# Side-chain edits to a minibinder against a NADAR family protein

A tyrosine in a loop is the landmark of this site on a NADAR family protein from a Lachnospiraceae bacterium. Both helices of a 66-residue minibinder meet it. All structures and binding effects described here are computed, not measured.

Target sequence: MEKIDSFTGEYEFLSNFTYSPITRYGISVPTAEHAFQMLKATNFNDMQYIAQAHTPGLAKSRGRAVNMRGDWEQVKYEVMYAVQVDKYQQNPQLLKKLLATGDAELEEGNWWHDNIWGNCKCDRCKNIEGRNMLGEILMRVRSELSGNDNPQTTKSAN

Starting binder: DDSDSDLSSDSEEAKRAKKFDKFLKFILKETKKNSKKAKKKGMSAASFAIAQQKFEDKMYEKFMSQ

Here is the predicted structure of the unmutated complex.
């Protein structure tokens, strides 16, 4: 019914570049982009190299530079899904905001030609229907984590 | 790939990196197995991700505390 097509302003928290501390494999990183990129790595040194980036943009660049998992193209959707679950489970304030979007359609509108994770709005991409994989993941995480109580309290909430 | 210091301090770092690499190989293998089982059972993607996170945290503690 409602559509959110830009992860800016009050919806900036939906962006992978926004501060959202995530701990995985004992490594704490400041954004979902860091978490996503570091999970490309196949060894500790590369994972730390990515995780220690000062910005999510640098983390993205470092993720391109490492020798990534040989199965990356087959698993990257599931990895992004797991990262979003981490983000919202580990940051209750952000989960509250995610749930407050109700049943709104979530679309990562962009201007940098990403029609896989989002939907690019530039003139060159007008005739391309972006796949919006991040938006789809976010809507699914929202639905599956939407308990009136804590999702972890299934045996006490009934 | 920083090779300028493979001395005693780097020996402790190298030991930690080796433990982590063993852990990571184990987890990548087990995740594939667990994902196949979860799909056969019809488990939701979110339920699997949550369960797998807990499994990974437990294994991290075991591999890295030795």
């Amino acid at each position: 019914m409602e559509k959110i097509d830009s992860f800016t302003g009050e919806y900036e928290f939906l962006s992978n570049f926004t501060y959202s501390p995530i701990t995985r494999y004992g490594i704490s990183v400041p954004t979902a982009e860091h978490a996503f990129q570091m999970l490309k790595a196949t060894n500790f040194n590369d994972m730390q190299y990515i995780a220690q980036a000062h910005t999510p943009g640098l983390a993205k660049s470092r993720g391109r530079a490492v020798n990534m998992r040989g199965d990356w193209e087959q698993v990257k959707y599931e990895v992004m899904y797991a990262v979003q679950v981490d983000k919202y489970q580990q940051n209750p304030q952000l989960l509250k905001k995610l749930l407050a979007t109700g049943d709104a359609e979530l679309e990562e509108g962009n201007w940098w030609h990403d029609n896989i994770w989002g939907n690019c709005k530039c003139d060159r991409c007008k005739n391309i229907e972006g796949r919006n994989m991040l938006g789809e993941i976010l809507m699914r995480v929202r639905s599956e984590l939407s308990g009136n109580d804590n999702p972890q309290t299934t045996k006490s909430a009934n | 790939d920083d090779s300028d210091s493979d001395l005693s301090s780097d020996s402790e770092e190298a030991k930690r990196a080796k433990k982590f690499d063993k852990f990571l190989k184990f987890i990548l293998k087990e995740t594939k197995k667990n994902s196949k089982k979860a799909k056969k059972k019809g488990m939701s993607a979110a339920s699997f991700a949550i369960a797998q996170q807990k499994f990974e945290d437990k294994m991290y503690e075991k591999f890295m505390s030795q």

The binder's first helix lies against target Y25 and the T42–M47 stretch. Its second runs from target Y81, V85 and E144 back to Y25. Edits always name binder residues, and each round is compared with the template, the best design so far.

## Round 1: I27L+Y60F

Binder I27 rests on target Y25, and Y60 on target Y25 and G26. The pair ranks worse and is dropped. No reliable pose emerges, so the altered branching and the missing hydroxyl cannot be judged separately.

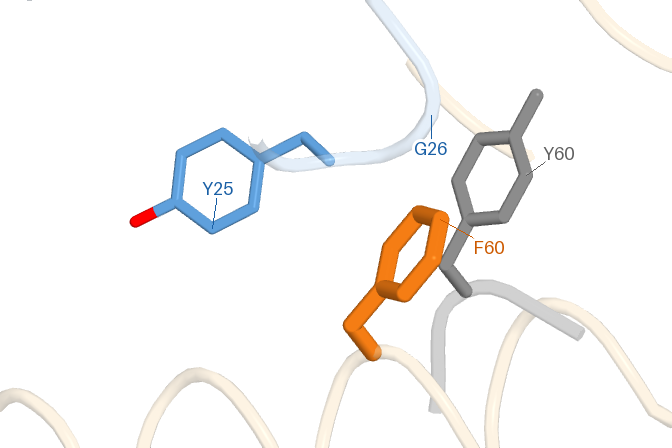
Y60F beside target Y25 and G26, with the old side chain gray, the new one orange and target residues blue. Only one of the repeated predictions is pictured each time, with dashes for its possible hydrogen bonds; only those that persist from model to model count as bonds in the text.

## Round 2: S44Y

S44, in the binder's loop, only grazes target E144. With tyrosine, predicted affinity is essentially unchanged, and the template stands. The ring reaches target D149, a peripheral contact that apparently adds little.

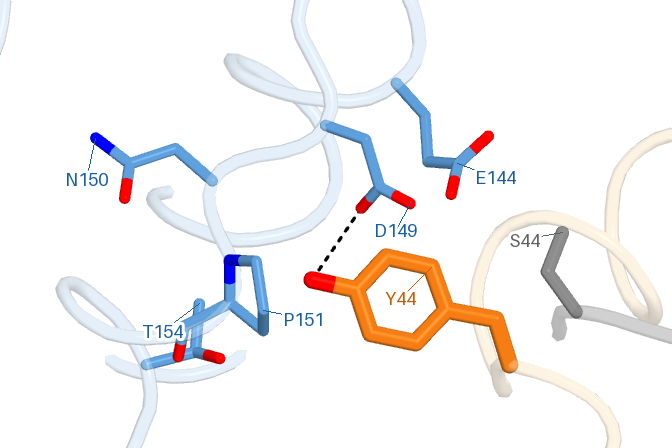
S44Y near target E144, D149 and N150.

## Round 3: I27V+L28R

In the first helix, I27 lies on target Y25, while L28 hardly reaches target R69. Predicted affinity increases sharply, and this design becomes the template.

R28 hydrogen-bonds to the backbone of target L39 and A41 and lies against R69 despite their like charges. V27 now just brushes Y25, and binder E56 gains a hydrogen bond to that tyrosine. Arginine's reach and multiple donors plausibly explain the gain, although neither edit is tested alone.

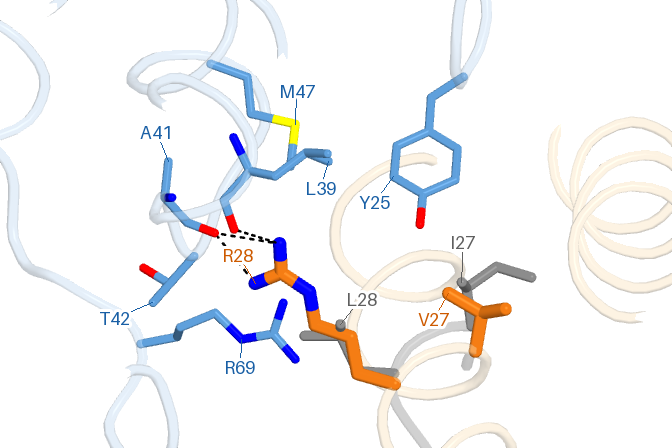
L28R and I27V with target Y25, L39, A41 and R69.

## Round 4: A45E

A45, in the second helix, sits against target Y81. Glutamate is computed to be strongly unfavorable and is discarded. It contacts target Y77 instead, perhaps because a carboxylate is poorly suited to a spot beside Y81 and the acidic target E78.

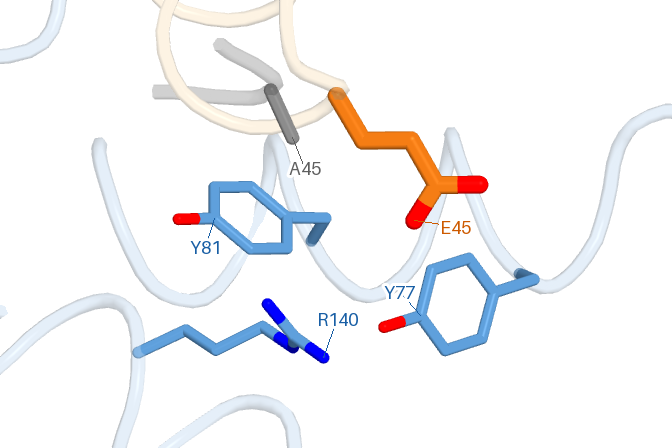
A45E among target Y77, Y81 and R140.

## Round 5: K32P

K32, in the first helix, forms a salt bridge with target D71. The proline variant ranks about level with the template, which is retained. P32 makes no lasting target contact, suggesting that this salt bridge contributes little.

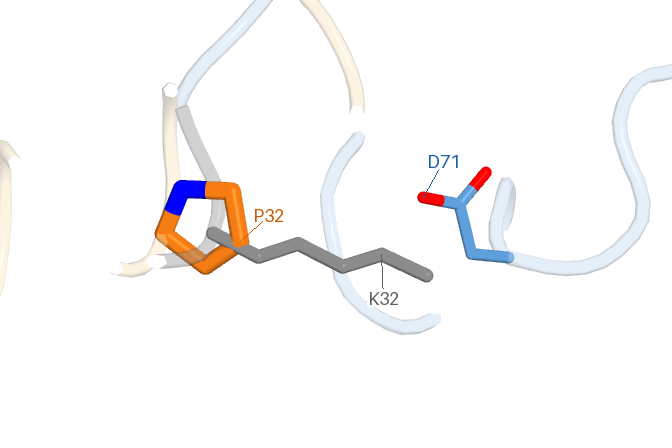
K32P near target D71.

## Round 6: D21M

D21, in the first helix, contacts target N43 and hydrogen-bonds to the backbone of target F44. Predicted affinity decreases steeply, and the edit is set aside. The binder adopts a different pose, with M21 against target E12 and T18. Methionine cannot reproduce aspartate's hydrogen bond, which probably helps position the helix.

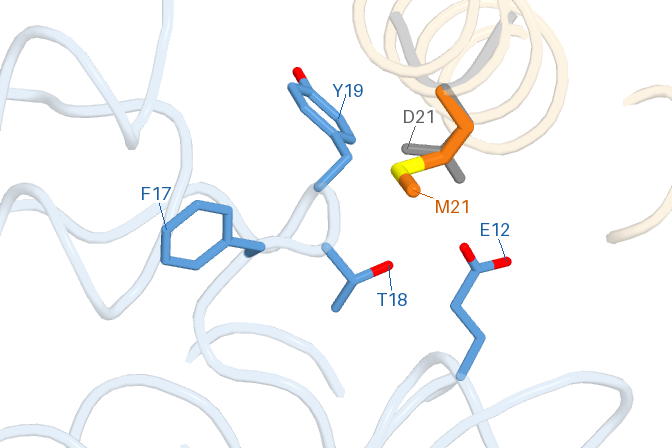
D21M near target E12, F17, T18 and Y19, with the old binder laid onto the new pose.

## Round 7: E56W

E56, in the second helix, forms a salt bridge with target R24 and both contacts and hydrogen-bonds to target Y25. Tryptophan ranks far worse and is not kept. It still touches Y25, but both polar bonds disappear, as does the bridge from binder K32 to target D71. Aromatic bulk seems a poor substitute for the carboxylate.

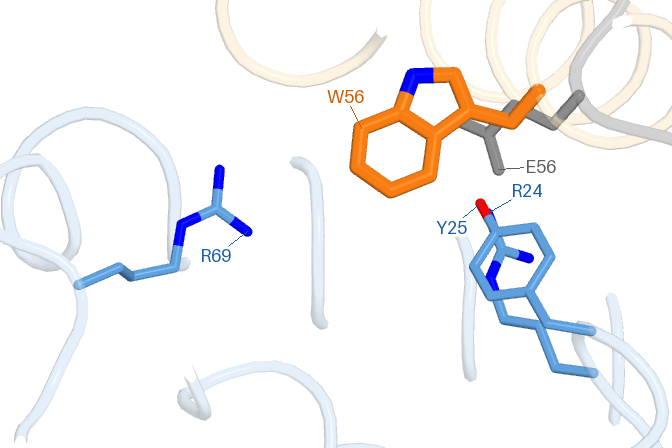
E56W with target R24, Y25 and R69.

## Round 8: A17M+R28S

A17, in the first helix, touches target F44, and R28 bonds to the backbone of target L39 and A41. The combination is computed to be highly unfavorable, leaving the template in place. Its pose is uncertain. Serine is likely too short for arginine's bonds, and methionine may crowd F44, but either could be responsible.

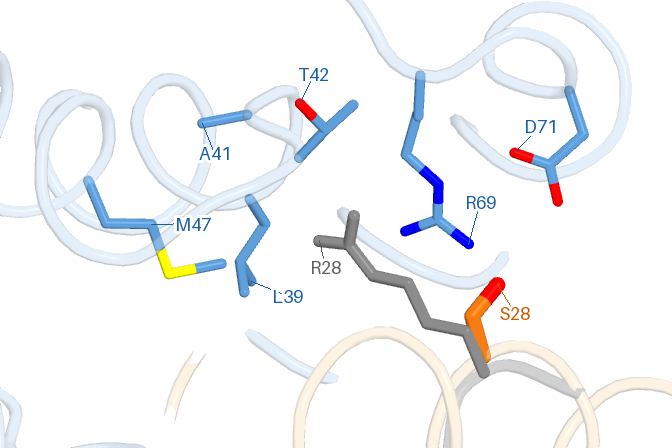
R28S near target L39, A41 and R69, with the variant laid onto the earlier design's pose.

## Round 9: L24H

L24, in the first helix, nestles among target Y25, T42 and M47. Histidine causes a large decrease in predicted affinity and is rejected. It keeps Y25 and M47 but loses T42. Binder R28 also loses both backbone bonds, and binder Q53 its hydrogen bond to target D86. A flat, polar ring probably fits this largely nonpolar patch badly enough to unsettle other contacts.

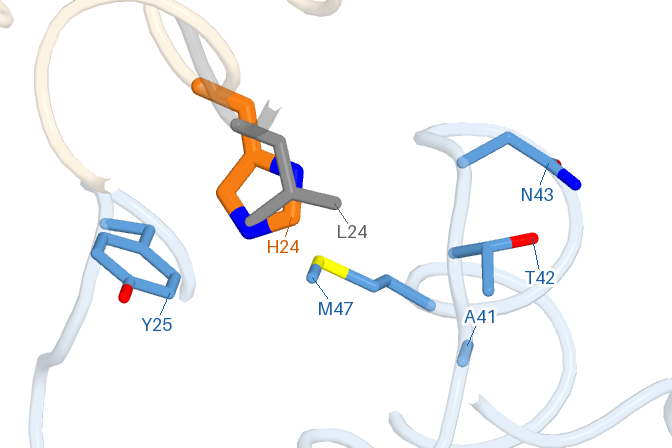
L24H among target Y25, T42 and M47.

## Round 10: F23Y+S35P

In the first helix, F23 leans on target Y25, and S35 makes marginal contact with target E78. This variant ranks worse, so the template remains. Y23 still meets Y25, P35 has no persistent partner, and binder E56 loses its hydrogen bond to Y25. The added hydroxyl may disturb that neighborhood, or proline may distort the helix.

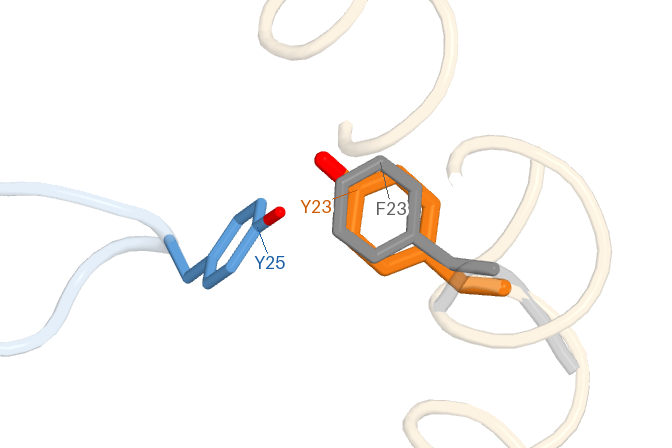
F23Y against target Y25.

## Round 11: K32L+A49L

K32 pairs with target D71, while A49, in the second helix, touches target V85. Predicted affinity decreases, and neither edit is retained. L32 holds no stable contact, and L49 meets target Y81 instead of V85. Since round 5 removed the same salt bridge at little cost, the bulk of L49 is the likelier cause, though it is not isolated.

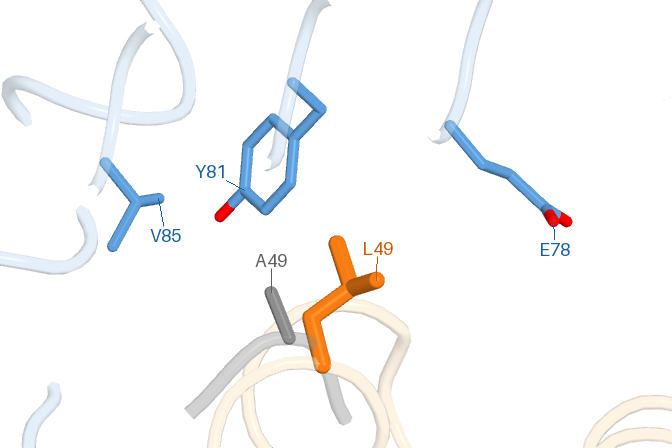
A49L with target E78, Y81 and V85.

## Round 12: L24R+Y60I

L24 contacts target Y25, T42 and M47, and Y60 covers target Y25 and G26. The design ranks far below the template and is discarded. No dependable pose is found. A charge in leucine's nonpolar niche could be costly, as could losing the ring at position 60.

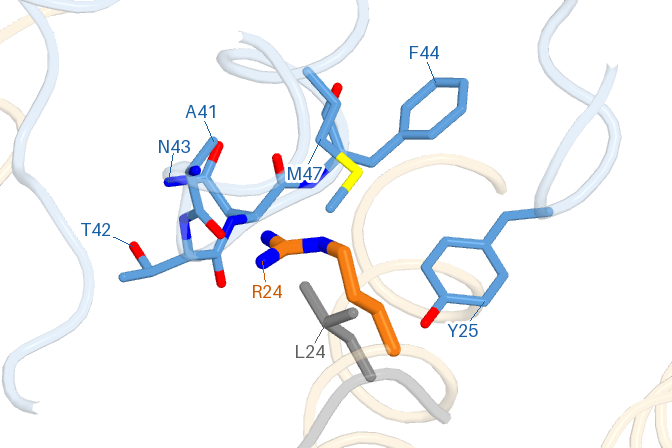
L24R near target Y25, T42 and M47, with the variant laid onto the earlier design's pose.

## Round 13: A45M

A45 offers target Y81 only a methyl group. Methionine is computed to be strongly favorable and enters the template. M45 lies against both Y81 and target E78, and binder A49 gains a contact with Y81. A flexible, uncharged chain can plausibly cover this surface without the charge penalty suspected for glutamate.

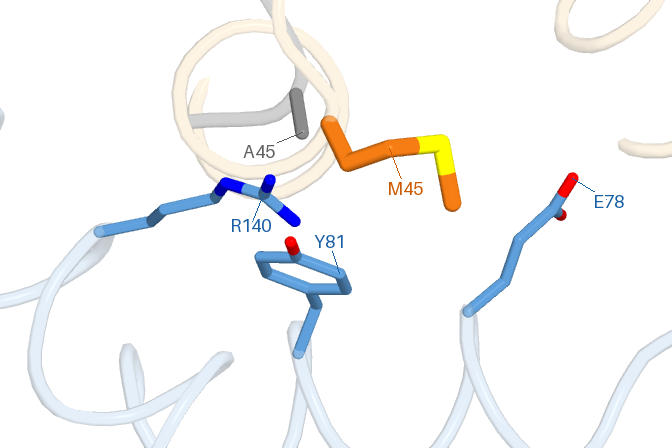
A45M with target E78, Y81 and R140.

## Round 14: F48I+Y60I

In the second helix, F48 skims target E78, and Y60 lies over target Y25 and G26. Predicted affinity decreases greatly, and the template is unchanged.

I48 has no consistent contact, and I60 keeps only Y25. Binder S35 loses a hydrogen bond to E78, and binder A46 leaves target Y81 and V141. New contacts form from binder S44 and A46 to target E144, and from M45 to target Y77. Removing two aromatic rings appears to reseat the helix, with neither edit's share resolved.

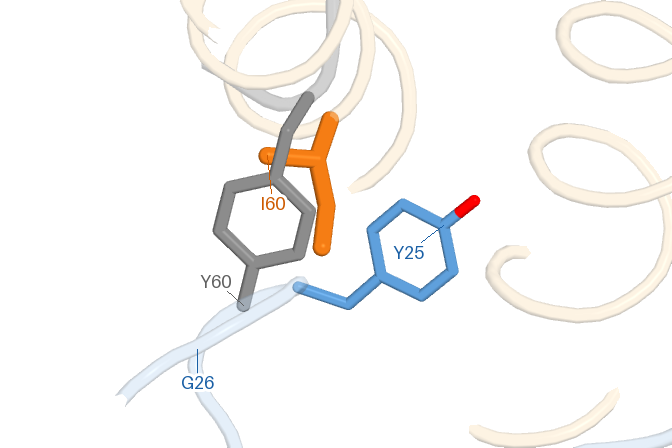
Y60I beside target Y25 and G26.

## Round 15: S47N+E56S

In the second helix, S47 hydrogen-bonds to target E144, while E56 bonds to target R24 and Y25. The pair is computed to be unfavorable and is not carried forward. N47 finds no steady partner, and S56 touches Y25 without either bond. Binder A46 also loses target V141. Added contacts from binder V27 to Y25 and from M45 to target Y77 seemingly fail to offset the lost polar bonds.

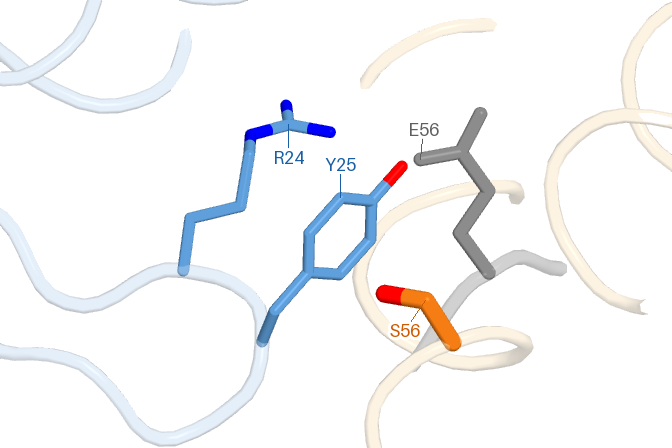
E56S with target R24 and Y25.

## Round 16: R28K+M45S

R28 bonds to the backbone of target L39 and A41, and M45 covers target E78 and Y81. The variant ranks far worse and is dropped. It has no trustworthy pose. Lysine keeps the charge but lacks arginine's branched donor group, and serine gives up methionine's surface, so both may contribute.

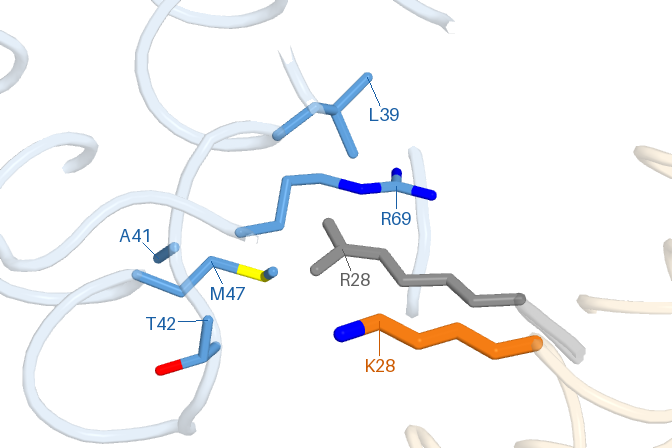
R28K near target L39, A41 and R69.

## The final design

The best design is the round 13 template, carrying I27V+L28R+A45M. It ranks far better than the start, and its interface is predicted with confidence.

Final binder: DDSDSDLSSDSEEAKRAKKFDKFLKFVRKETKKNSKKAKKKGMSMASFAIAQQKFEDKMYEKFMSQ

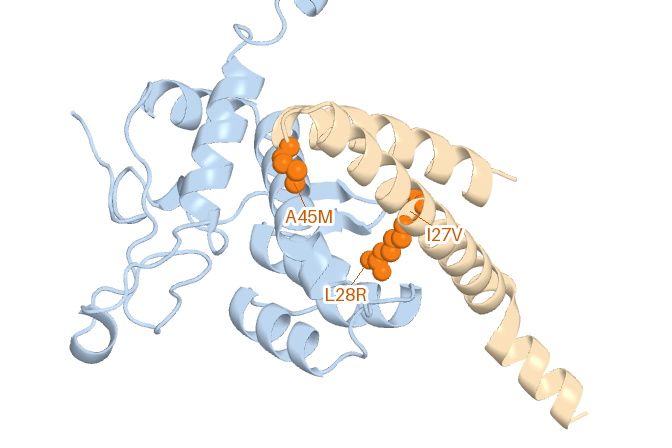
The final complex, with the target pale blue, the binder pale orange and side chains that differ from the start as orange spheres.

## What the target wants from a binder

The predictions favor nonpolar packing held in register by specific polar bonds. Around target Y25, that means leucine at binder position 24 and an acid at 56 that also reaches target R24. Binder F20, F23 and Y60 complete this cluster, although F20 is never edited and the other two change only in pairs.

The target backbone offers further anchors: F44 for binder D21, and L39 and A41 for R28, whose support comes from paired edits. Against target E78 and Y81, the predictions favor a long, uncharged side chain such as methionine at binder position 45.

They disfavor an acid at binder position 45, a polar ring at 24, and hydrophobic replacements for D21 or E56. Added bulk at 49 is also suspect. Binder positions 32 and 44 appear tolerant, but the single edits tried there bring no predicted gain.